User: The target is a bacterial octanoyltransferase: MLWCKAMIIVDLGRVSYDEGLFRQKKTHNERVAGRTGDTVILLEHDPVITIGKSGGEEDLLVPKENIFERGIDVRSVNRGGKITCHYPGQLVVYPIIDLSGYENDIHAFVYNLEEVIIRTLADFKVMGERISGLRGIFVGNNKIAAIGIEVRKAVTMHGFAFNVVEDCSLYSLFIPCGIRDKGITFLESCVGPDTEFDMGMVKERVLHHFSDIFQEDIK
The starting design is a 67-residue minibinder: LFTDDVYIQDDFDEDADDDGKDRLYFSVYYKDPDTGEWKEKKLPVQYDDDGNPLHSNLYDIIKEALQ

Structure prediction before any mutation:
Amino acid sequence: MLWCKAMIIVDLGRVSYDEGLFRQKKTHNERVAGRTGDTVILLEHDPVITIGKSGGEEDLLVPKENIFERGIDVRSVNRGGKITCHYPGQLVVYPIIDLSGYENDIHAFVYNLEEVIIRTLADFKVMGERISGLRGIFVGNNKIAAIGIEVRKAVTMHGFAFNVVEDCSLYSLFIPCGIRDKGITFLESCVGPDTEFDMGMVKERVLHHFSDIFQEDIK
Amino acid sequence: LFTDDVYIQDDFDEDADDDGKDRLYFSVYYKDPDTGEWKEKKLPVQYDDDGNPLHSNLYDIIKEALQ
């Protein structure tokens, strides 16, 4: 008899960036302590522009004060990379997973997150691709998902942000990630006119592929 | 090696001005035992002839950064 690992699913719905960060850190501490199992957190953030360790406010196209007046937060955050955003309609997935159960292989873990996204896109008849030397998933030359993880005490944090519902409004406020010749796209922009979907369907397919690729049952 | 004083982030060089080429790397953050100050070592991802990454295990990445 093969033992299957069980994966805990936590869907937070729409939350602030700070609430999402708090829940990640809390779950990470519990996983490190062995008080909980591998967990996948699903959420959508309130509108926020985040500036990673490699970026700065020089990537903003408008003053921060004008961004705040629109109800959009601007945060310097502890992740790699430059500037990005989160918005209601972007599916954010934070896997809190102990890599000791996966041979401590950080590359394989990122590859598997990419596969989750690619297979989910395929369920909606959209071809997502890796581009060599770049992080994220692209449709043609347009990034549809941003990926970045942190590993502390062999347990992962962060994950990926998947552009589901079309909303260009935050992306017009900054220079996206600094990748020349690459744009941004959304699942809604890529599906054919006869394809119906909603965030619930997208979440269900993401979790299906997560369970399949990581060989963990959902509980 | 898996202590509060070290962590890894995957990242890439977003500067594509060499005609669209980015480079993947690991950022290893560690606390200097003498000063308590956080430091960073960037380890480029290297690949074999088949395109498989050469430094993927957490232990190996941390050891390389801290040697």
């Amino acid at each position: 008899m093969l033992w299957c690992k069980a994966m805990i699913i936590v869907d937070l719905g729409r939350v602030s960036y700070d609430e999402g960060l708090f829940r990640q850190k809390k779950t990470h501490n519990e996983r490190v302590a062995g008080r909980t199992g591998d967990t996948v957190i699903l959420l959508e953030h309130d509108p926020v522009i985040t500036i990673g360790k490699s970026g700065g406010e020089e990537d903003l196209l408008v003053p921060k004060e004008n961004i705040f007046e629109r109800g959009i937060d601007v945060r310097s955050v502890n992740r790699g990379g430059k500037i990005t955003c989160h918005y209601p309609g972007q599916l954010v997935v934070y896997p809190i997973i102990d890599l000791s159960g996966y041979e401590n292989d950080i590359h394989a873990f990122v590859y598997n997150l990419e596969e989750v996204i690619i297979r989910t896109l395929a369920d909606f008849k959209v071809m997502g691709e890796r581009i060599s030397g770049l992080r994220g998933i692209f449709v043609g030359n347009n990034k549809i998902a941003a990926i970045g993880i942190e590993v502390r005490k062999a347990v992962t944090m962060h994950g990926f942000a998947f552009n589901v519902v079309e909303d260009c409004s935050l992306y017009s406020l900054f220079i996206p990630c600094g990748i020349r010749d690459k744009g941004i796209t959304f699942l809604e922009s890529c599906v054919g006119p006869d394809t119906e979907f909603d965030m619930g369907m997208v979440k269900e397919r993401v979790l299906h592929h997560f369970s399949d690729i990581f060989q963990e049952d959902i509980k | 090696l898996f202590t509060d004083d070290v962590y890894i982030q995957d990242d890439f060089d977003e500067d594509a001005d060499d005609d669209g080429k980015d480079r993947l790397y690991f950022s290893v953050y560690y606390k200097d035992p003498d000063t308590g100050e956080w430091k960073e070592k960037k380890l480029p991802v290297q690949y074999d002839d088949d395109g498989n990454p050469l430094h993927s295990n957490l232990y190996d990445i941390i050891k390389e950064a801290l040697q």
Where do they meet?

Advisor: The binder's first strand pairs with the target strand running from Ile149 to Arg152 and reaches the target loops around Gly80 and Arg135. The start of the binder's helix and the loop before it lie against target Asn104 to His107. All structures and outcomes here come from a model, so they are plausible but untested predictions.

User: For predicted binding, is the F26E and L58T design an upgrade or a downgrade?

Advisor: A large downgrade, so both substitutions are dropped. Binder Phe26, on the second strand, rests on target Ile106. Binder Leu58, in the helix, nestles among target Leu99, Asn104, Ile106, Val151 and Ala154. The variant has no reliable placement, probably because a charged and a small polar side chain suit this greasy patch poorly.

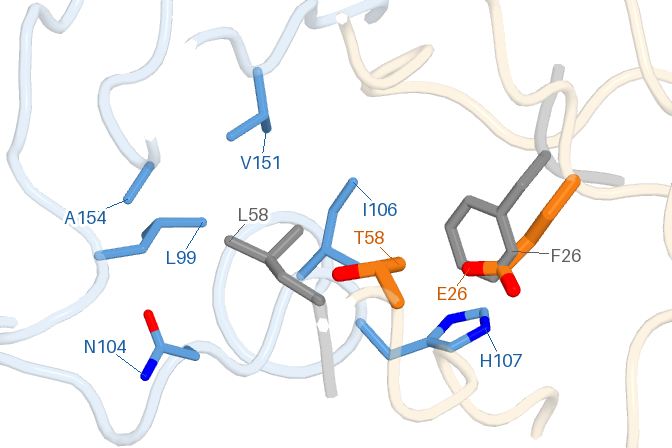
L58T and F26E are overlaid on the earlier design's pose near target Leu99, Ile106 and Val151, with old side chains gray, new ones orange and target residues blue. Here and below, any dashes link polar atoms that lie close in one sampled model; the text follows the consensus of the predictions, so the two can differ.

User: With F2L and D11N, does predicted binding get stronger?

Advisor: Yes, and this becomes the best design so far. In the binder's opening loop, Leu2 keeps phenylalanine's contact with target Ala154 but loses Lys153. On the first strand, Asn11 touches target Gly80 and hydrogen-bonds to the Gly81 backbone, just as aspartate does. Binder Glu14 gains target Gly81 and binder Tyr47 bonds to target His107, but the contacts don't clearly explain the gain.

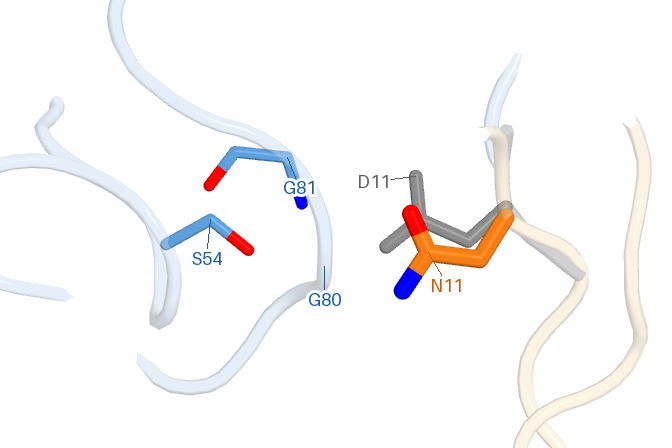
D11N is shown beside target Ser54, Gly80 and Gly81.

User: After S56T and I62V, is the binder expected to attach better?

Advisor: Yes, better, and both are carried forward. Just before the binder's helix, Thr56 keeps serine's hydrogen bonds to target Asp105 and the Ile106 backbone, and its contact with His107. Helix position 62 has no lasting target contact either way. Binder Asp10 shifts toward target Ile106 and Val45 meets His107, while Tyr47's bond disappears. A subtle change in fit may be responsible.

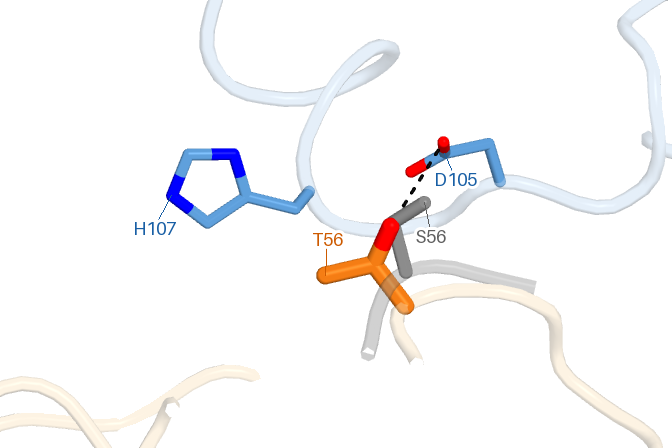
S56T is shown with target Asp105 and His107.

User: How does predicted binding shift, if at all, with Y7N and F26Y?

Advisor: Downward, so neither stays. Tyr7, on the binder's first strand, hydrogen-bonds to target Lys53 and lies across Glu150 and Arg152. The shorter asparagine bonds to Glu150 but reaches neither of the others. Binder Tyr26 still touches target Ile106, which makes position 7 the likelier cause.

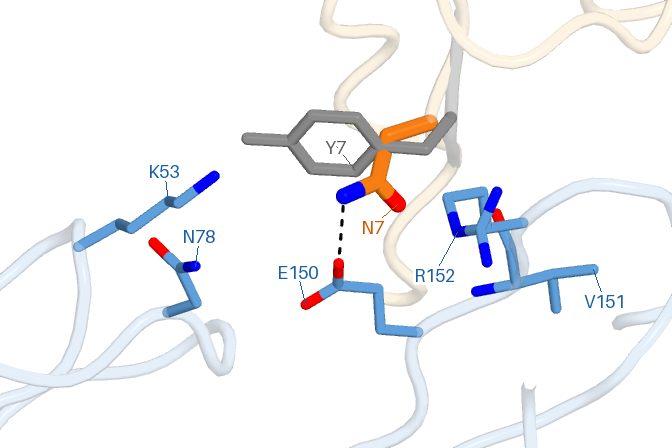
Y7N is shown with target Lys53, Glu150 and Arg152.

User: Good or bad for predicted binding: Y7F with N11D?

Advisor: Bad, and both are discarded. Binder Phe7 still covers target Glu150 and Arg152, but has no hydroxyl to bond with Lys53. Binder Asp11 touches target Gly80, which Asn11 only grazes in the best design so far, and binder Glu14 loses its backbone bond to target Lys82. The missing hydroxyl may matter, though the restored charge at 11 could too.

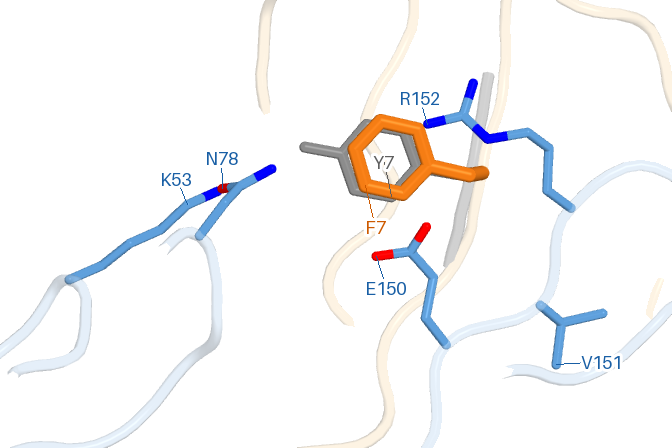
Y7F is shown with target Lys53, Asn78, Glu150 and Arg152.

User: Is D10L with Y25S a predicted upgrade or downgrade?

Advisor: A downgrade, so it is set aside. Asp10, on the binder's first strand, forms a salt bridge with target Arg135 and a backbone bond with Ile149. Leucine still touches target Ile106 and Val110 and adds His107, but loses both polar links, which greasy contact apparently cannot replace. Binder position 25 stays off the target, though a second-strand substitution could affect the fold.

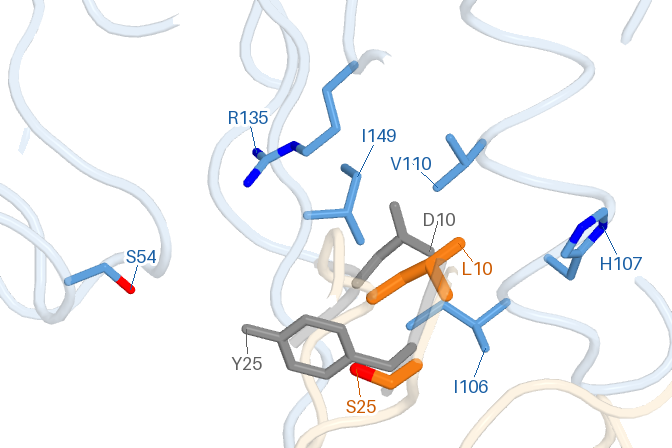
D10L and Y25S are shown with target Ile106, Val110, Arg135 and Ile149.

User: Would Y7H and E14K strengthen binding in the model?

Advisor: No, it weakens greatly, and neither is kept. Binder His7 stays against target Glu150 and Arg152, but bonds to Glu150 instead of Lys53. In the loop after the binder's first strand, Glu14 touches target Gly81, Lys82 and Gly178 and bonds to the Lys82 backbone. Lysine loses that bond and touches only Lys82 and Cys177, plausibly meeting charge repulsion from Lys82.

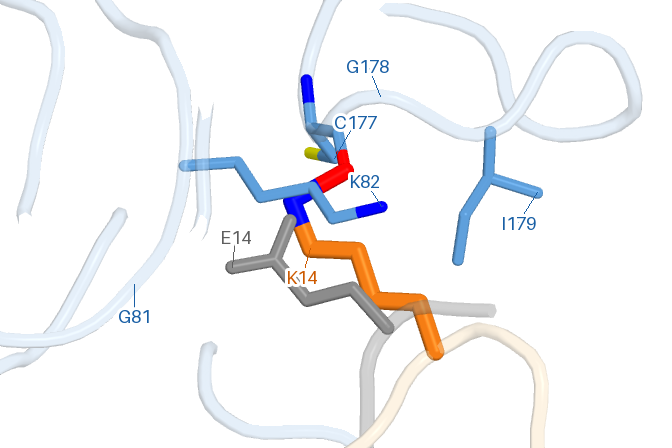
E14K is shown with target Gly81, Lys82, Cys177 and Gly178.

User: Does the modelled binder attach better after I8V and P53I?

Advisor: No, less well, so both are left behind. On the binder's first strand, Val8 keeps the backbone bond to target Val151 and adds contact with Ile106. Binder Ile53 touches target His107, as the loop's proline does. Elsewhere, binder Leu58 loses target Leu99 and binder Val45 loses His107. Removing a rigid proline might loosen the fit, but the cause is unclear.

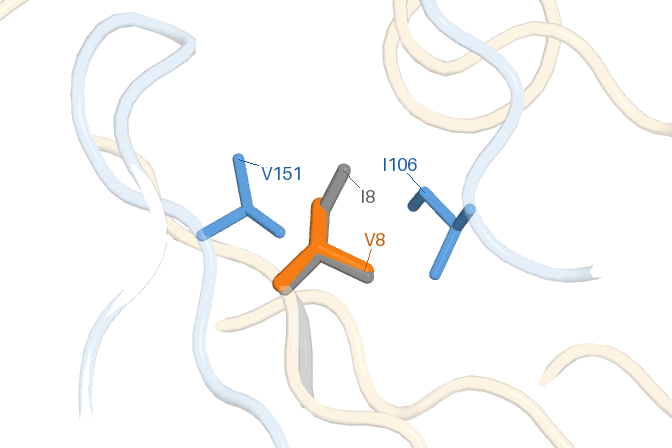
I8V is shown with target Ile106 and Val151.

User: Which way does computed binding move with K21L and R23S?

Advisor: It hardly moves, and the best design so far stands. Binder loop residues Lys21 and Arg23 only brush target Gly133. Leu21 brushes Ser132 instead, and Ser23 bonds to the Gly133 backbone, while binder residues 12 and 14 each lose a contact. This edge of the interface seems tolerant.

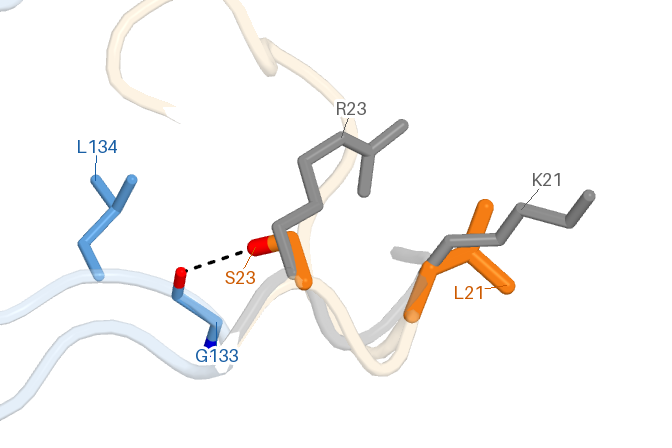
R23S and K21L are shown near target Gly133 and Leu134.

User: Are Y29F and Y47F good or bad for predicted binding?

Advisor: Neither, and they aren't adopted. On the binder's second strand, Phe29 lies against target Lys53 as tyrosine does. Binder loop position 47 only skims target His107 with either ring. Both hydroxyls appear dispensable.

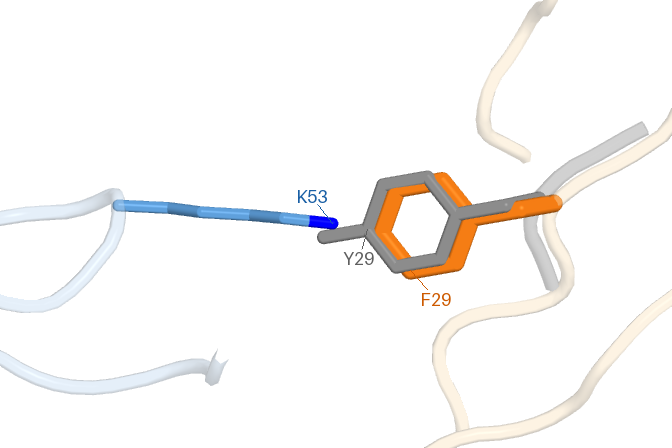
Y29F is shown beside target Lys53.

User: Upgrade or downgrade in the model: L2T, D18N and L58F?

Advisor: A downgrade, so none is kept. Binder Thr2 loses target Ala154, and binder loop residue 18 loses a faint contact with target Lys182. Binder Phe58 keeps the backbone bond to target Asn104 and touches Ile106, Val151 and Ala154, but no longer nestles against Leu99 or Asn104. The ring may fit less well than leucine, although the other substitutions could contribute.

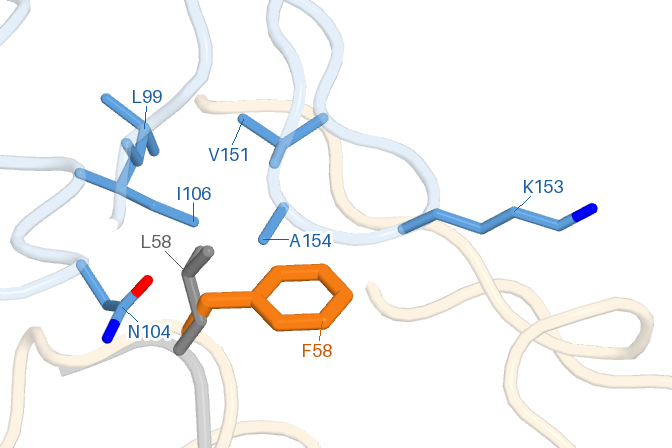
L58F is shown among target Leu99, Asn104, Ile106, Val151 and Ala154.

User: If the binder carries F12I, R23H and L24E, is stronger binding expected?

Advisor: Yes, and this is now the best design so far. On the binder's first strand, Ile12 keeps target Leu134 and Arg135, trading Ile179 for Gly133. On the second strand, Glu24 gives up leucine's contacts with target Gly133 to Arg135 and hydrogen-bonds to His107. Binder His23 loses arginine's faint touch on Gly133. Binder Glu14 switches to target Leu134 and the Arg135 backbone. The smaller Ile12 may allow this rearrangement, but no substitution is tested alone.

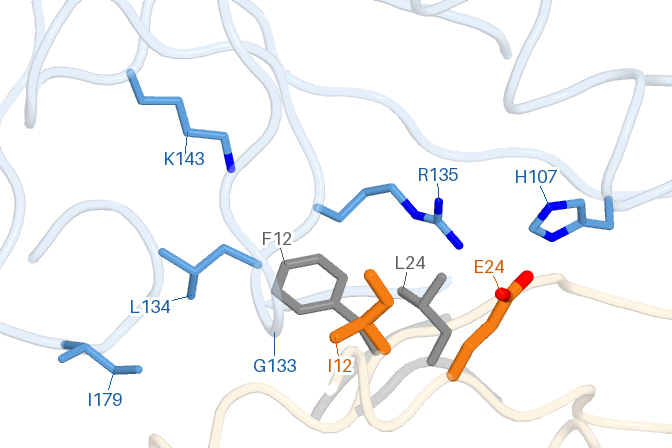
F12I and L24E are shown with target His107, Gly133, Leu134, Arg135 and Ile179.

User: Is attachment predicted to improve after D4R and Y7L?

Advisor: No, it worsens, and both are rejected. In the binder's opening loop, Asp4 forms a salt bridge with target Lys153 and a backbone bond to Arg152. Arginine, now matching their charge, only grazes Lys153. Binder Leu7 still touches target Glu150 and Arg152, but cannot make tyrosine's current bonds to Lys53 and Asn78. A new salt bridge from binder Asp5 to Arg152 apparently doesn't compensate.

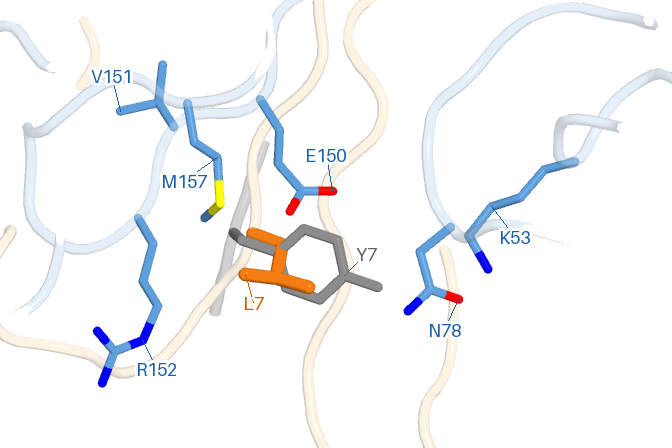
Y7L is shown with target Lys53, Asn78, Glu150 and Arg152.

User: How does modelled binding shift with I12W, E14Y and N57H?

Advisor: Sharply downward, so none goes forward. Of isoleucine's three target partners, binder Trp12 keeps only Arg135. Binder Tyr14 leaves target Leu134 and the Arg135 backbone for Cys177. Just before the helix, binder His57 keeps the bond to the target's Glu103 backbone and adds Asp105. Binder Asp15 and Asp22 also lose their links to target Lys82 and Gly133, suggesting that the two large rings displace this loop.

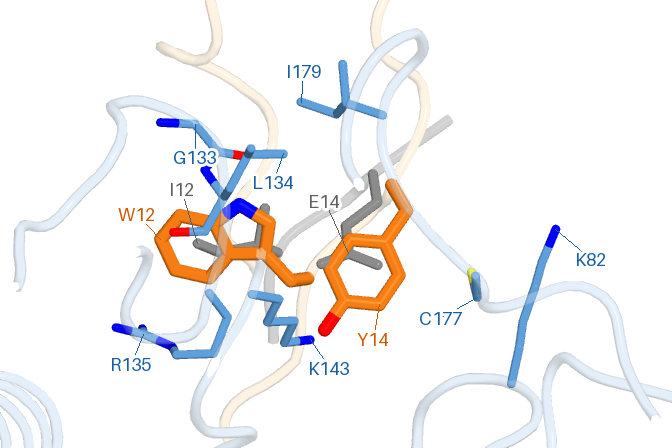
E14Y and I12W are shown with target Lys82, Leu134, Arg135 and Cys177.

User: Good or bad for expected binding: E14I, Y29V and L58I?

Advisor: Very bad, and all are dropped. Binder Ile14 touches target Lys82, but loses Leu134 and the Arg135 backbone bond. Binder Val29 scarcely reaches target Lys53, whose hydrogen bond passes from binder Tyr7 to Gln9. Binder Ile58 keeps all of leucine's contacts, so the lost contacts point to positions 14 and 29, though isoleucine's different shape may also cost something.

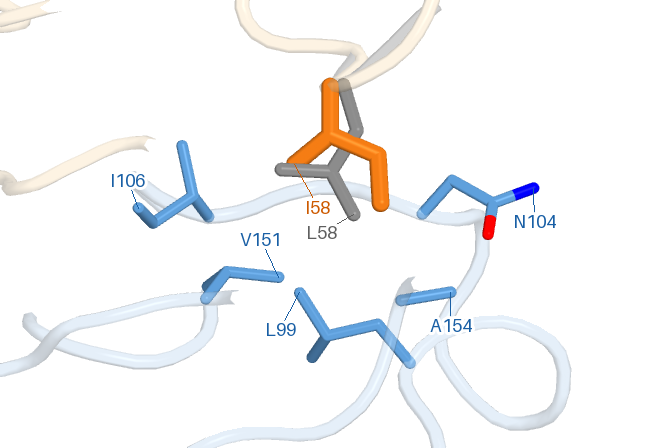
L58I is shown among target Leu99, Asn104, Ile106, Val151 and Ala154.

User: Which design comes out best overall?

Advisor: The one carrying F2L, D11N, F12I, R23H, L24E, S56T and I62V. Its predicted binding is far better than the starting design's, and its interface is modelled with confidence.
Its sequence is: LLTDDVYIQDNIDEDADDDGKDHEYFSVYYKDPDTGEWKEKKLPVQYDDDGNPLHTNLYDIVKEALQ

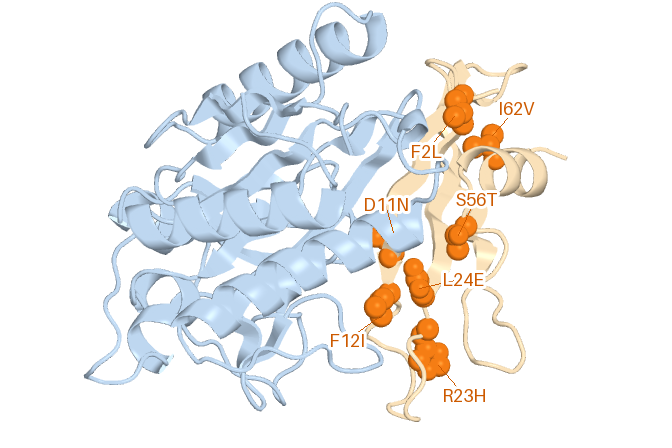
The final complex is shown with the target pale blue, the binder pale orange and side chains that differ from the start as orange spheres.

User: What does this target want from a binder?

Advisor: Substitutions come in groups, so each position's role is inferred. The predictions favor a binder strand that pairs with target Val151 through Ile8, with Gln9 bonding to the target's Asn78, Gly80 and Glu150. Tyrosine at binder position 7 supplies both a ring for target Glu150 and Arg152 and a hydroxyl for Lys53. Every design replacing it fares worse.

The predictions also favor acidic binder residues: Asp4 for target Lys153, Asp10 for Arg135, Glu14 for the Arg135 backbone and Glu24 for His107. The target's greasy patch around Ile106 suits binder Leu58 and Phe26, with Thr56 bonding to Asp105 beside it. Isoleucine fits binder position 12, and a ring at 29 covers target Lys53.

In the binder, the predictions argue against positive charge at 4 or 14, large rings at 12, 14 or 58, and charged or small polar residues at 26 and 58. Positions 21, 23 and 47 appear to leave more room for change.